Mutating a nanobody against an outer membrane usher protein

The starting design is a 118-residue nanobody that sits against the strands and neighbouring loops of an outer membrane usher protein from Gammaproteobacteria.

Target sequence, possibly a single domain of the protein: MLIFETVQGQSAIMNIVRSDGKNIPFAADIYDEQNNIIGNVGQGGQAFVRGIEQEGNIRITWIEEGKPVSCFAHYQQNTTSEKIAQSIILNGLRCQIQ

Starting nanobody: QVKLEESGGGLVQAGGSLRLSCAASGRTFSLFVMGWFRQTPGKERELVAAILASGSQTHYADSVKGRFTISRDNAKSTVYLQMNSLKPEDTAVYYCAADDVVTGDLYWGPGTQVTVSS

Modelled complex:
């Protein structure tokens, strides 16, 4: 009988760029270190994610030319991070293709 | 270990429809990028469709766009291929594939025959 959602961890708006200069495709899956999907990439490499730690790594996976492709990024919150509502904003996340 | 088993193949007349299912054993299904491939005698296996773990992105070979739809039900550990407007050229053995993007392991089912008569 839970009619209110319990949110674990911090929500964030992440602005993510590929280290190879290409765009991350819309709808790419974002995983935390426990391999939970915590969000999807939206337009322009911007993603809303839920349940992040103070610091951690994400893996972003999409389908490119019929094959899965992944990149990895590190994020870290700090005490001066900007907020919109209850989300922090994390800029300049560089996602390395592996 | 992941085991994949396809079903739903068979003989159908051109213009008809079939729905393929692929059941996966295990609880890691939600980590896989799933795909359907097909193979005709004397040719290499070709990608037909693929779908991300969340279902948020799909991809189709040009030859099947608009006719085939891939979908998944993660609660049932099952991926589907709805095949409409079938052509004799679609005749092939259809294989389900699971790509564990964390480990790099690729798993295949044994395949199911689809035969489209003119």
């Amino acid at each position: 009988m839970l009619i209110f959602e319990t949110v674990q961890g911090q929500s964030a708006i992440m602005n993510i760029v590929r280290s190879d200069g290409k765009n991350i495709p819309f709808a790419a899956d974002i995983y935390d270190e426990q391999n939970n999907i915590i969000g999807n990439v939206g337009q322009g490499g911007q993603a809303f994610v839920r349940g992040i730690e103070q610091e951690g790594n994400i893996r972003i996976t999409w389908i490119e030319e019929g094959k899965p492709v992944s990149c990895f990024a590190h994020y870290q919150q700090n005490t001066t991070s900007e907020k919109i509502a209850q989300s922090i904003i994390l800029n300049g996340l560089r996602c390395q293709i592996q | 270990q992941v085991k994949l088993e396809e079903s739903g193949g068979g003989l159908v007349q051109a213009g008809g429809s079939l729905r393929l299912s692929c059941a996966a054993s295990g609880r890691t299904f939600s980590l896989f990028v799933m795909g359907w491939f097909r193979q005709t005698p004397g040719k290499e296996r070709e990608l037909v469709a693929a779908i991300l773990a969340s279902g948020s992105q799909t991809h189709y070979a040009d030859s099947v766009k608009g006719r085939f739809t891939i979908s998944r039900d993660n609660a049932k550990s099952t991926v589907y291929l709805q095949m409409n407007s079938l052509k004799p050229e679609d005749t092939a053995v259809y294989y389900c594939a699971a790509d564990d993007v964390v480990t790099g392991d690729l798993y295949w089912g044994p395949g199911t025959q689809v035969t489209v008569s003119s």

Numbering runs sequentially along each chain, not by an antibody scheme, and residues belong to the binder unless labelled as the target's. All structures and binding outcomes here are computed from modelled interfaces, not measured.

In CDR2, L52 nestles among target A28, D29, T61, W62 and I63. S54 and S56 hydrogen bond to target D29, while Q57 and H59 lie along target I63. Around them, L31 of CDR1 meets target N35, framework L47 meets target G66, and V33 of CDR1 joins D99 and V101 of CDR3 at target P68. Each mutant is compared with the baseline, the best design so far.

Binding after L52->H and V101->E is predicted to be greatly reduced. L52 and V101 both rest against target T61 in the baseline, but the mutant cannot be placed reliably. Burying polar groups where hydrocarbon sat may be costly, though the two mutations cannot be judged separately.

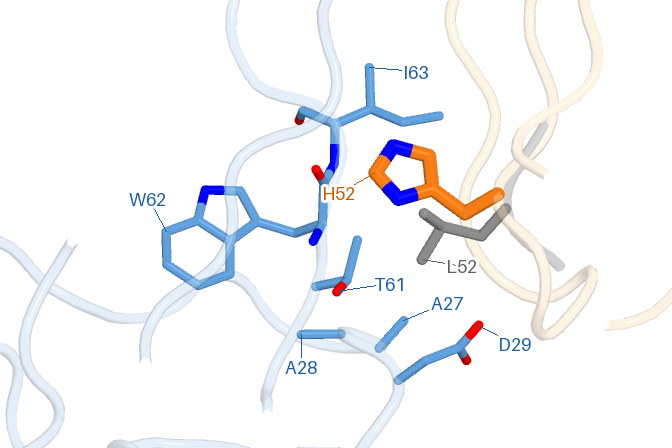
L52->H overlaid on the baseline pose near target D29, W62 and I63, with the old side chain gray, the new one orange and the target's residues blue. These views use one predicted model apiece and draw its polar contacts as dashes; the text goes by what most predictions agree on, which may be fewer bonds.

With S54->A in place, the binder is expected to fall far below the baseline. Serine hydrogen bonds to target D29 through both backbone and side chain, whereas the alanine mutant has no dependable pose. Only a hydroxyl is removed, which suggests that its bond to the carboxylate is an important anchor.

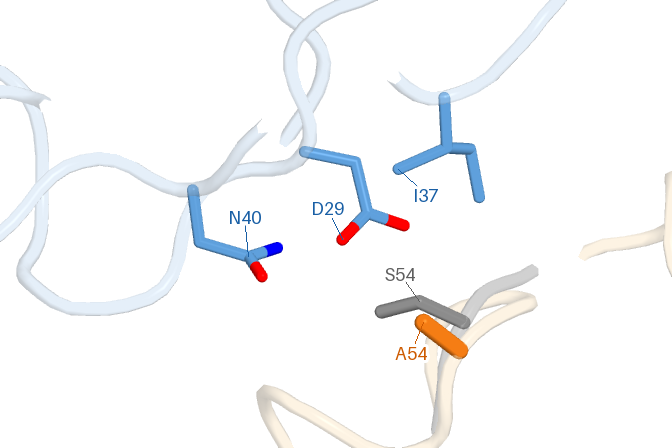
S54->A beside target D29, I37 and N40.

For the L31->M mutant, predicted affinity holds roughly steady. Methionine leans against target N35 just as leucine does, so this spot seems to accept either nonpolar side chain. The baseline keeps L31.

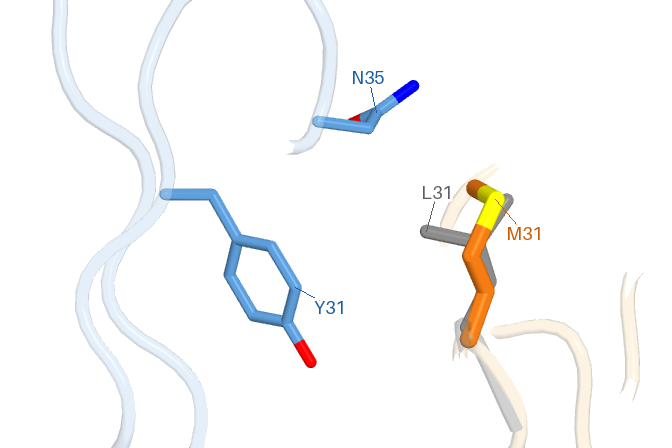
L31->M with target Y31 and N35.

The computed result for L52->V is weaker binding. Valine, a carbon shorter, still meets target D29, W62 and I63 but no longer reaches target A28 or T61. The A53 backbone gains a hydrogen bond to target D29 and Q57 gains contact with target A27, yet these apparently do not repay the poorer filling of the site.

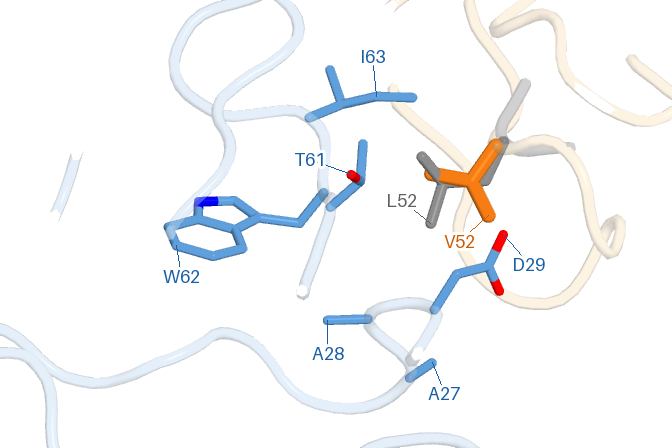
L52->V among target A28, D29, T61, W62 and I63.

Predicted binding after L52->Y and V102->D drops sharply. Leucine's packing and the glancing contact of V102 with target N35 and R59 give way to an uncertain placement. Tyrosine may be too bulky for the leucine site, but the new charge at 102 could also contribute.

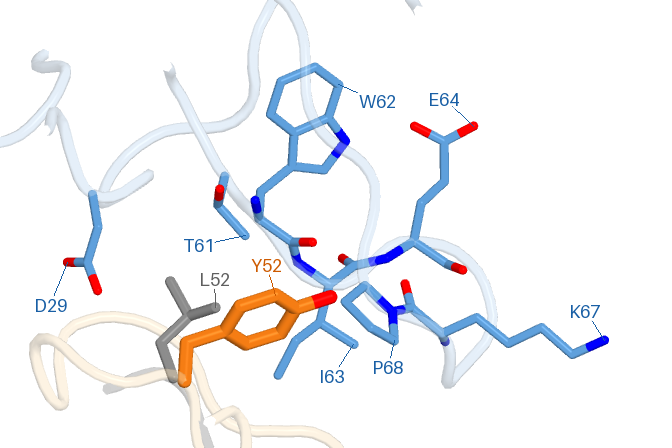
L52->Y overlaid on the baseline pose near target D29, T61, W62 and I63.

Carrying L52->P and V102->S, the binder is predicted to underperform the baseline by a wide margin. The same contacts are at stake, and again no trustworthy pose emerges. Proline lacks leucine's reach and restricts the backbone, which might distort CDR2, although its effect is entangled with the serine's.

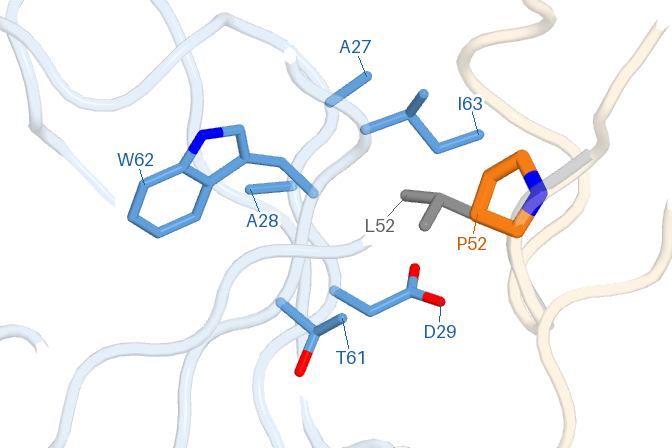
L52->P overlaid on the baseline pose near target A28, D29, W62 and I63.

For the mutant with S30->Q and S56->M, modelled affinity improves. S30 only grazes target Y31, and glutamine extends that light touch to target N35 and N36. Methionine gives up the hydrogen bonds of S56 to target D29 and the target A27 backbone, and merely brushes target A27 and N40. Meanwhile, the A53 backbone gains a bond to target D29. The loop may settle better around that aspartate, but neither mutation can be credited alone. Both enter the baseline.

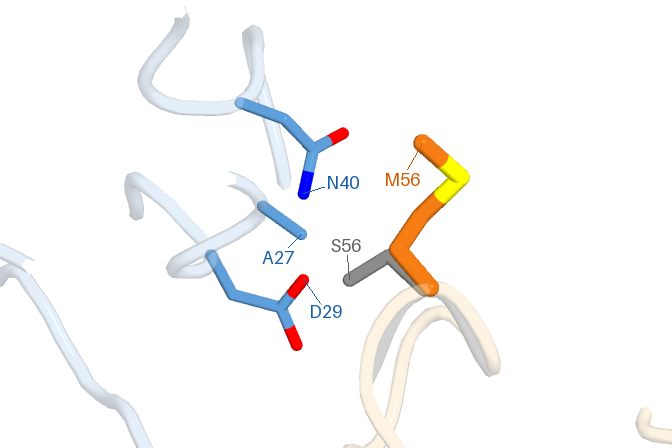
S56->M beside target A27, D29 and N40.

M56->E is computed to weaken binding. Glutamate skims target A27 and N40 much as methionine does, so the contacts do not explain the loss. One possibility is that a negative charge is unwelcome so near target D29.

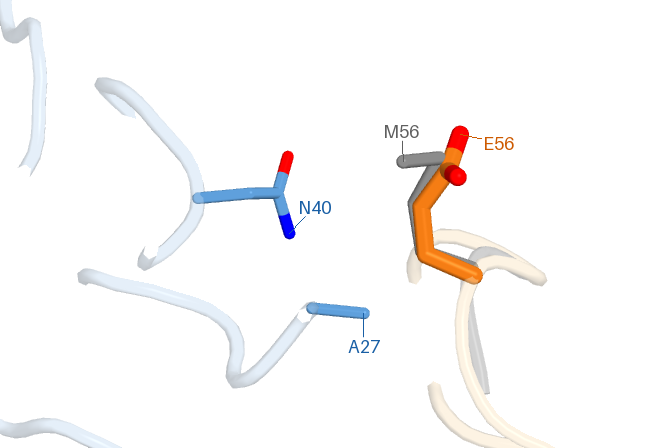
M56->E with target A27 and N40.

After A53->L, binding is expected to be much reduced. A53 bonds to target D29 through its backbone, and the leucine mutant has no convincing placement. Leucine has the same backbone groups, so the likelier problem is finding room for its side chain where the loop approaches the target closely.

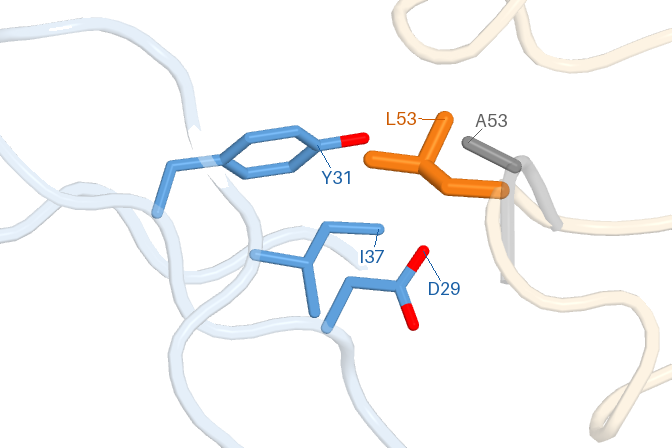
A53->L overlaid on the baseline pose near target D29, Y31 and I37.

With Q57->Y, the binder trails far behind the baseline in predicted binding. Tyrosine preserves glutamine's packing against target I63 and its bond to that residue's backbone, and adds target P25, A27 and W62. A50 also gains target I63, and S54 gains target I37 and N40. However, V33 loses target I63 and P68, and L52 loses target A28. Accommodating the ring seems to cost packing that matters more than the additions.

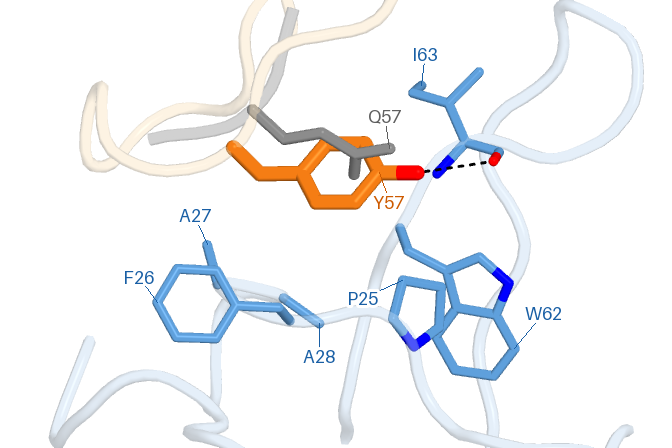
Q57->Y among target P25, A27, W62 and I63.

For L52->R combined with S54->G, predicted affinity declines steeply. The mutant cannot be positioned with any certainty. It puts a long, charged side chain in the leucine site and removes the hydroxyl that bonds to target D29. Given the result for S54->A, the second change might be enough by itself.

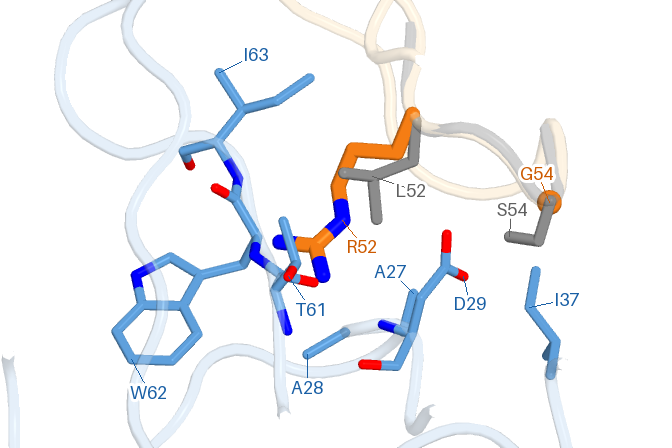
L52->R and S54->G overlaid on the baseline pose near target D29, I37, W62 and I63.

Computation gives tighter binding for F32->L with L52->I. Neither residue at 32 makes lasting contact with the target. Isoleucine retains target A28, D29, W62 and I63 while letting go of target T61, and S54 gains a hydrogen bond to target N40. Isoleucine offers leucine's volume in a different shape and, unlike valine, still reaches target A28. That may suit the site, though L32 could also help indirectly by reshaping CDR1. Both mutations are carried forward.

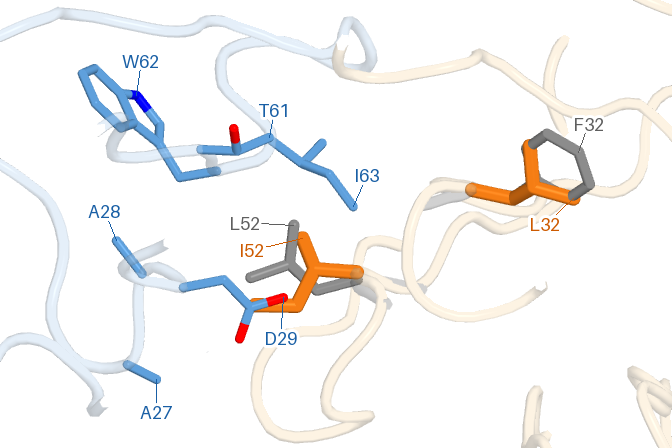
L52->I and F32->L, with target A28, D29, T61, W62 and I63.

Modelled binding after V33->I and S54->H is greatly reduced. In the baseline, V33 lies against target I63 and P68 and S54 bonds to target D29 and N40, but the mutant yields no reliable arrangement. Both side chains grow, so crowding is plausible, and histidine is unlikely to reproduce the geometry of serine's bonds.

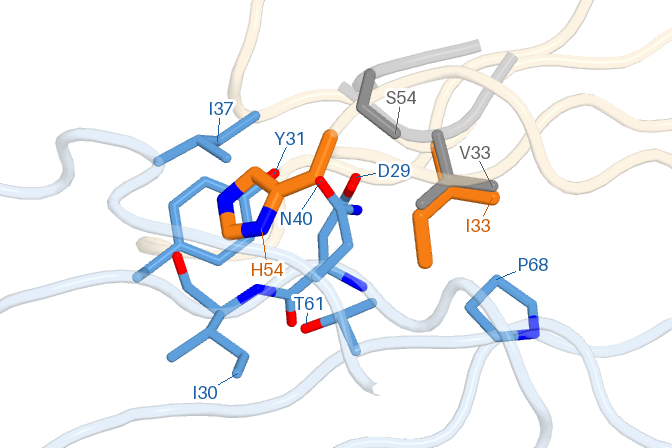
S54->H and V33->I overlaid on the baseline pose near target D29, N40, T61 and P68.

With I52->Y and M56->T in place, the binder is predicted to do far worse than the baseline. I52 fills the site beside target W62 and I63, and M56 now rests against target N40, whereas the mutant's contacts are too uncertain to read. The result echoes the earlier tyrosine at 52, although neither mutant tests that ring alone.

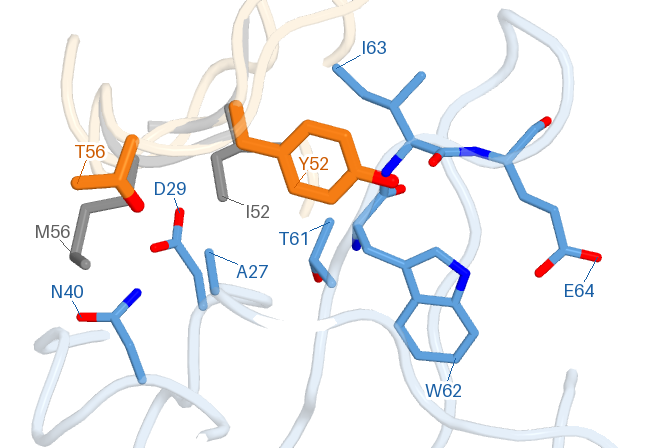
I52->Y and M56->T overlaid on the baseline pose near target A27, D29, N40, W62 and I63.

For I52->V with V101->A, computed affinity falls a long way. Valine at 52 again loses target A28. V101, which in this baseline lies against target Y31 and T61, becomes an alanine that only grazes target R59. The baseline's bond from the Q30 backbone to target Y31 also disappears. Trimming both side chains probably leaves the interface underfilled.

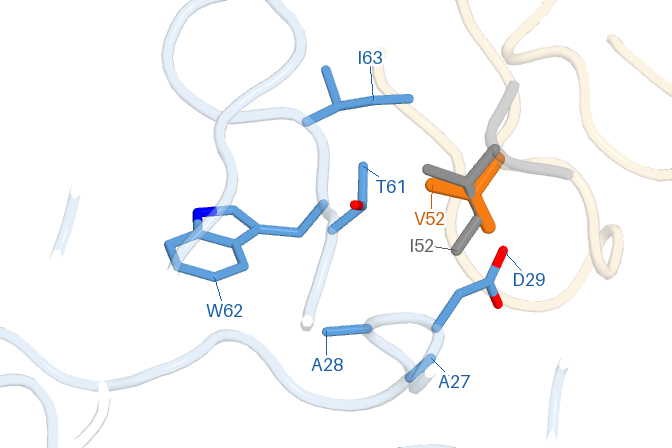
I52->V among target A28, D29, W62 and I63.

The prediction for Q30->M with I52->S is much weaker binding. Methionine keeps the backbone bond to target Y31, but serine trades isoleucine's packing for faint contact with target D29 and I63. The binder shifts, and Q57 no longer packs against target I63. This points toward lost nonpolar bulk at 52, without excluding a cost at 30.

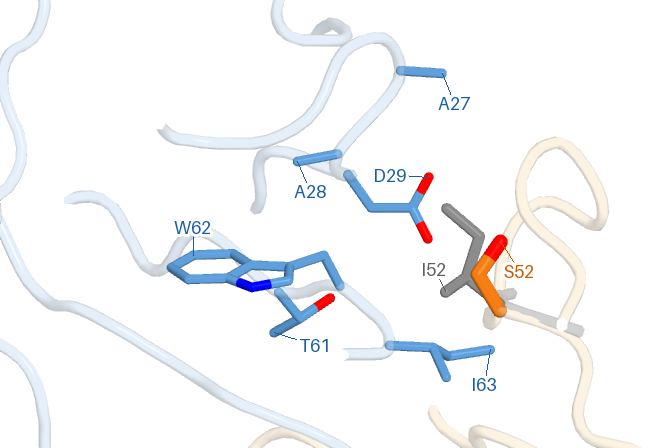
I52->S with target A28, D29, W62 and I63.

Binding after A53->N is predicted to fall substantially. Asparagine hydrogen bonds to target Y31, and H59 gains contact with target E65, but the backbone bond from 53 to target D29 is gone. Q30 also loses its bond to target Y31, S54 its bond to target N40, and I52 its contact with target A28. As with leucine, a larger residue here appears to disturb a close fit.

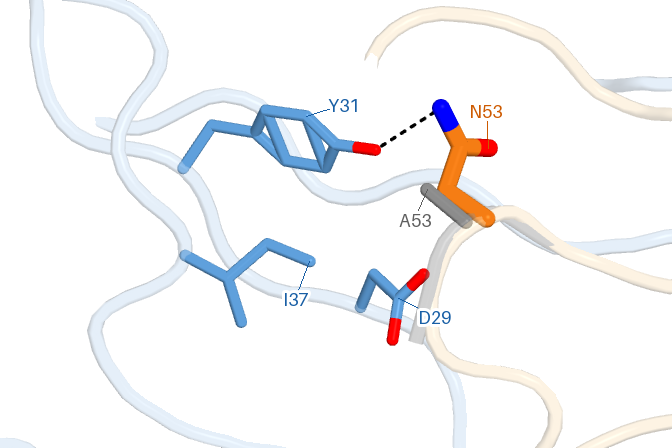
A53->N beside target D29, Y31 and I37.

With L106->K in place, the binder is predicted to outperform the baseline. Neither side chain at this CDR3 position touches the target consistently, so contacts do not account for the gain. Lysine might suit a solvent-facing position or act through longer-range electrostatics. The mutation joins the baseline.

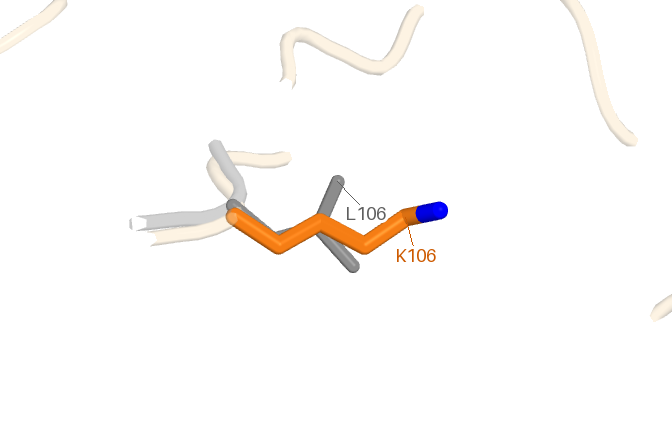
L106->K, with no target residue close enough to be drawn.

For the V33->Y mutant, expected affinity declines sharply. Tyrosine keeps valine's contacts with target I63 and P68, reaches target K67 and hydrogen bonds to the backbone of target G66. V101, however, loses the packing against target R59 that it has in this baseline. The ring may nudge CDR3 away, though the contacts do not fully explain so large a loss.

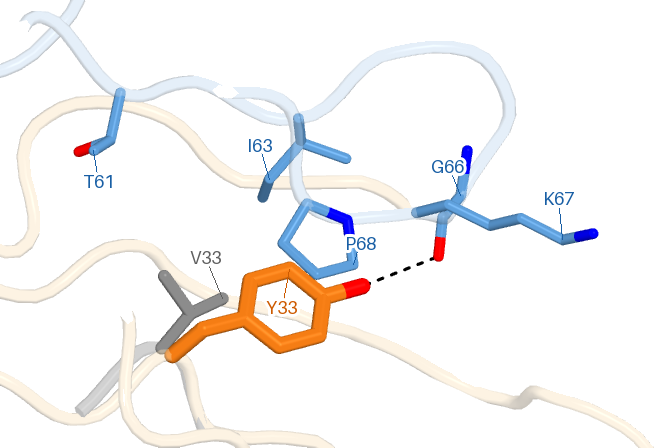
V33->Y among target I63, G66, K67 and P68.

The best design overall carries S30->Q, F32->L, L52->I, S56->M and L106->K. It is predicted to bind far better than the starting nanobody, and its interface is modelled with confidence.

Final sequence: QVKLEESGGGLVQAGGSLRLSCAASGRTFQLLVMGWFRQTPGKERELVAAIIASGMQTHYADSVKGRFTISRDNAKSTVYLQMNSLKPEDTAVYYCAADDVVTGDKYWGPGTQVTVSS

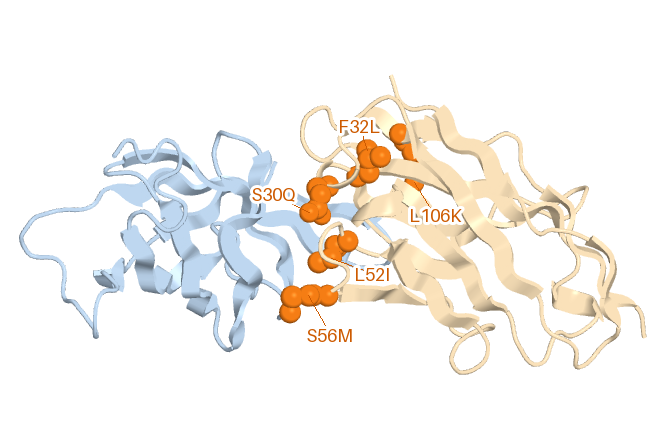
The whole final complex, with the target pale blue, the binder pale orange and the side chains that differ from the start shown as orange spheres.

For this target, the predictions favor a CDR2 fitted closely around target D29 and I63. Position 52 does best with a medium-sized aliphatic side chain, isoleucine or leucine, that reaches target A28. Position 53 is best left as alanine, with its backbone bonding to target D29, and 54 as serine, whose hydroxyl serves target D29 and N40. Glutamine at 57 bonds to the backbone of target I63, with H59 alongside, and methionine is preferred to glutamate at 56.

Around that centre, the predictions favor compact nonpolar packing, with V33 against target I63 and P68 and V101 against target Y31, R59 and T61. The Q30 backbone, L47 and D99 complete the rim, together with leucine or methionine at 31, and lysine is favored at 106 outside the contact surface. The predictions argue against removing the hydroxyl at 54, enlarging 53 or shortening 52, and, from paired mutations only, against polar, charged, aromatic or proline residues at 52. They also disfavor tyrosine at 33 or 57, where new contacts come at the expense of existing packing.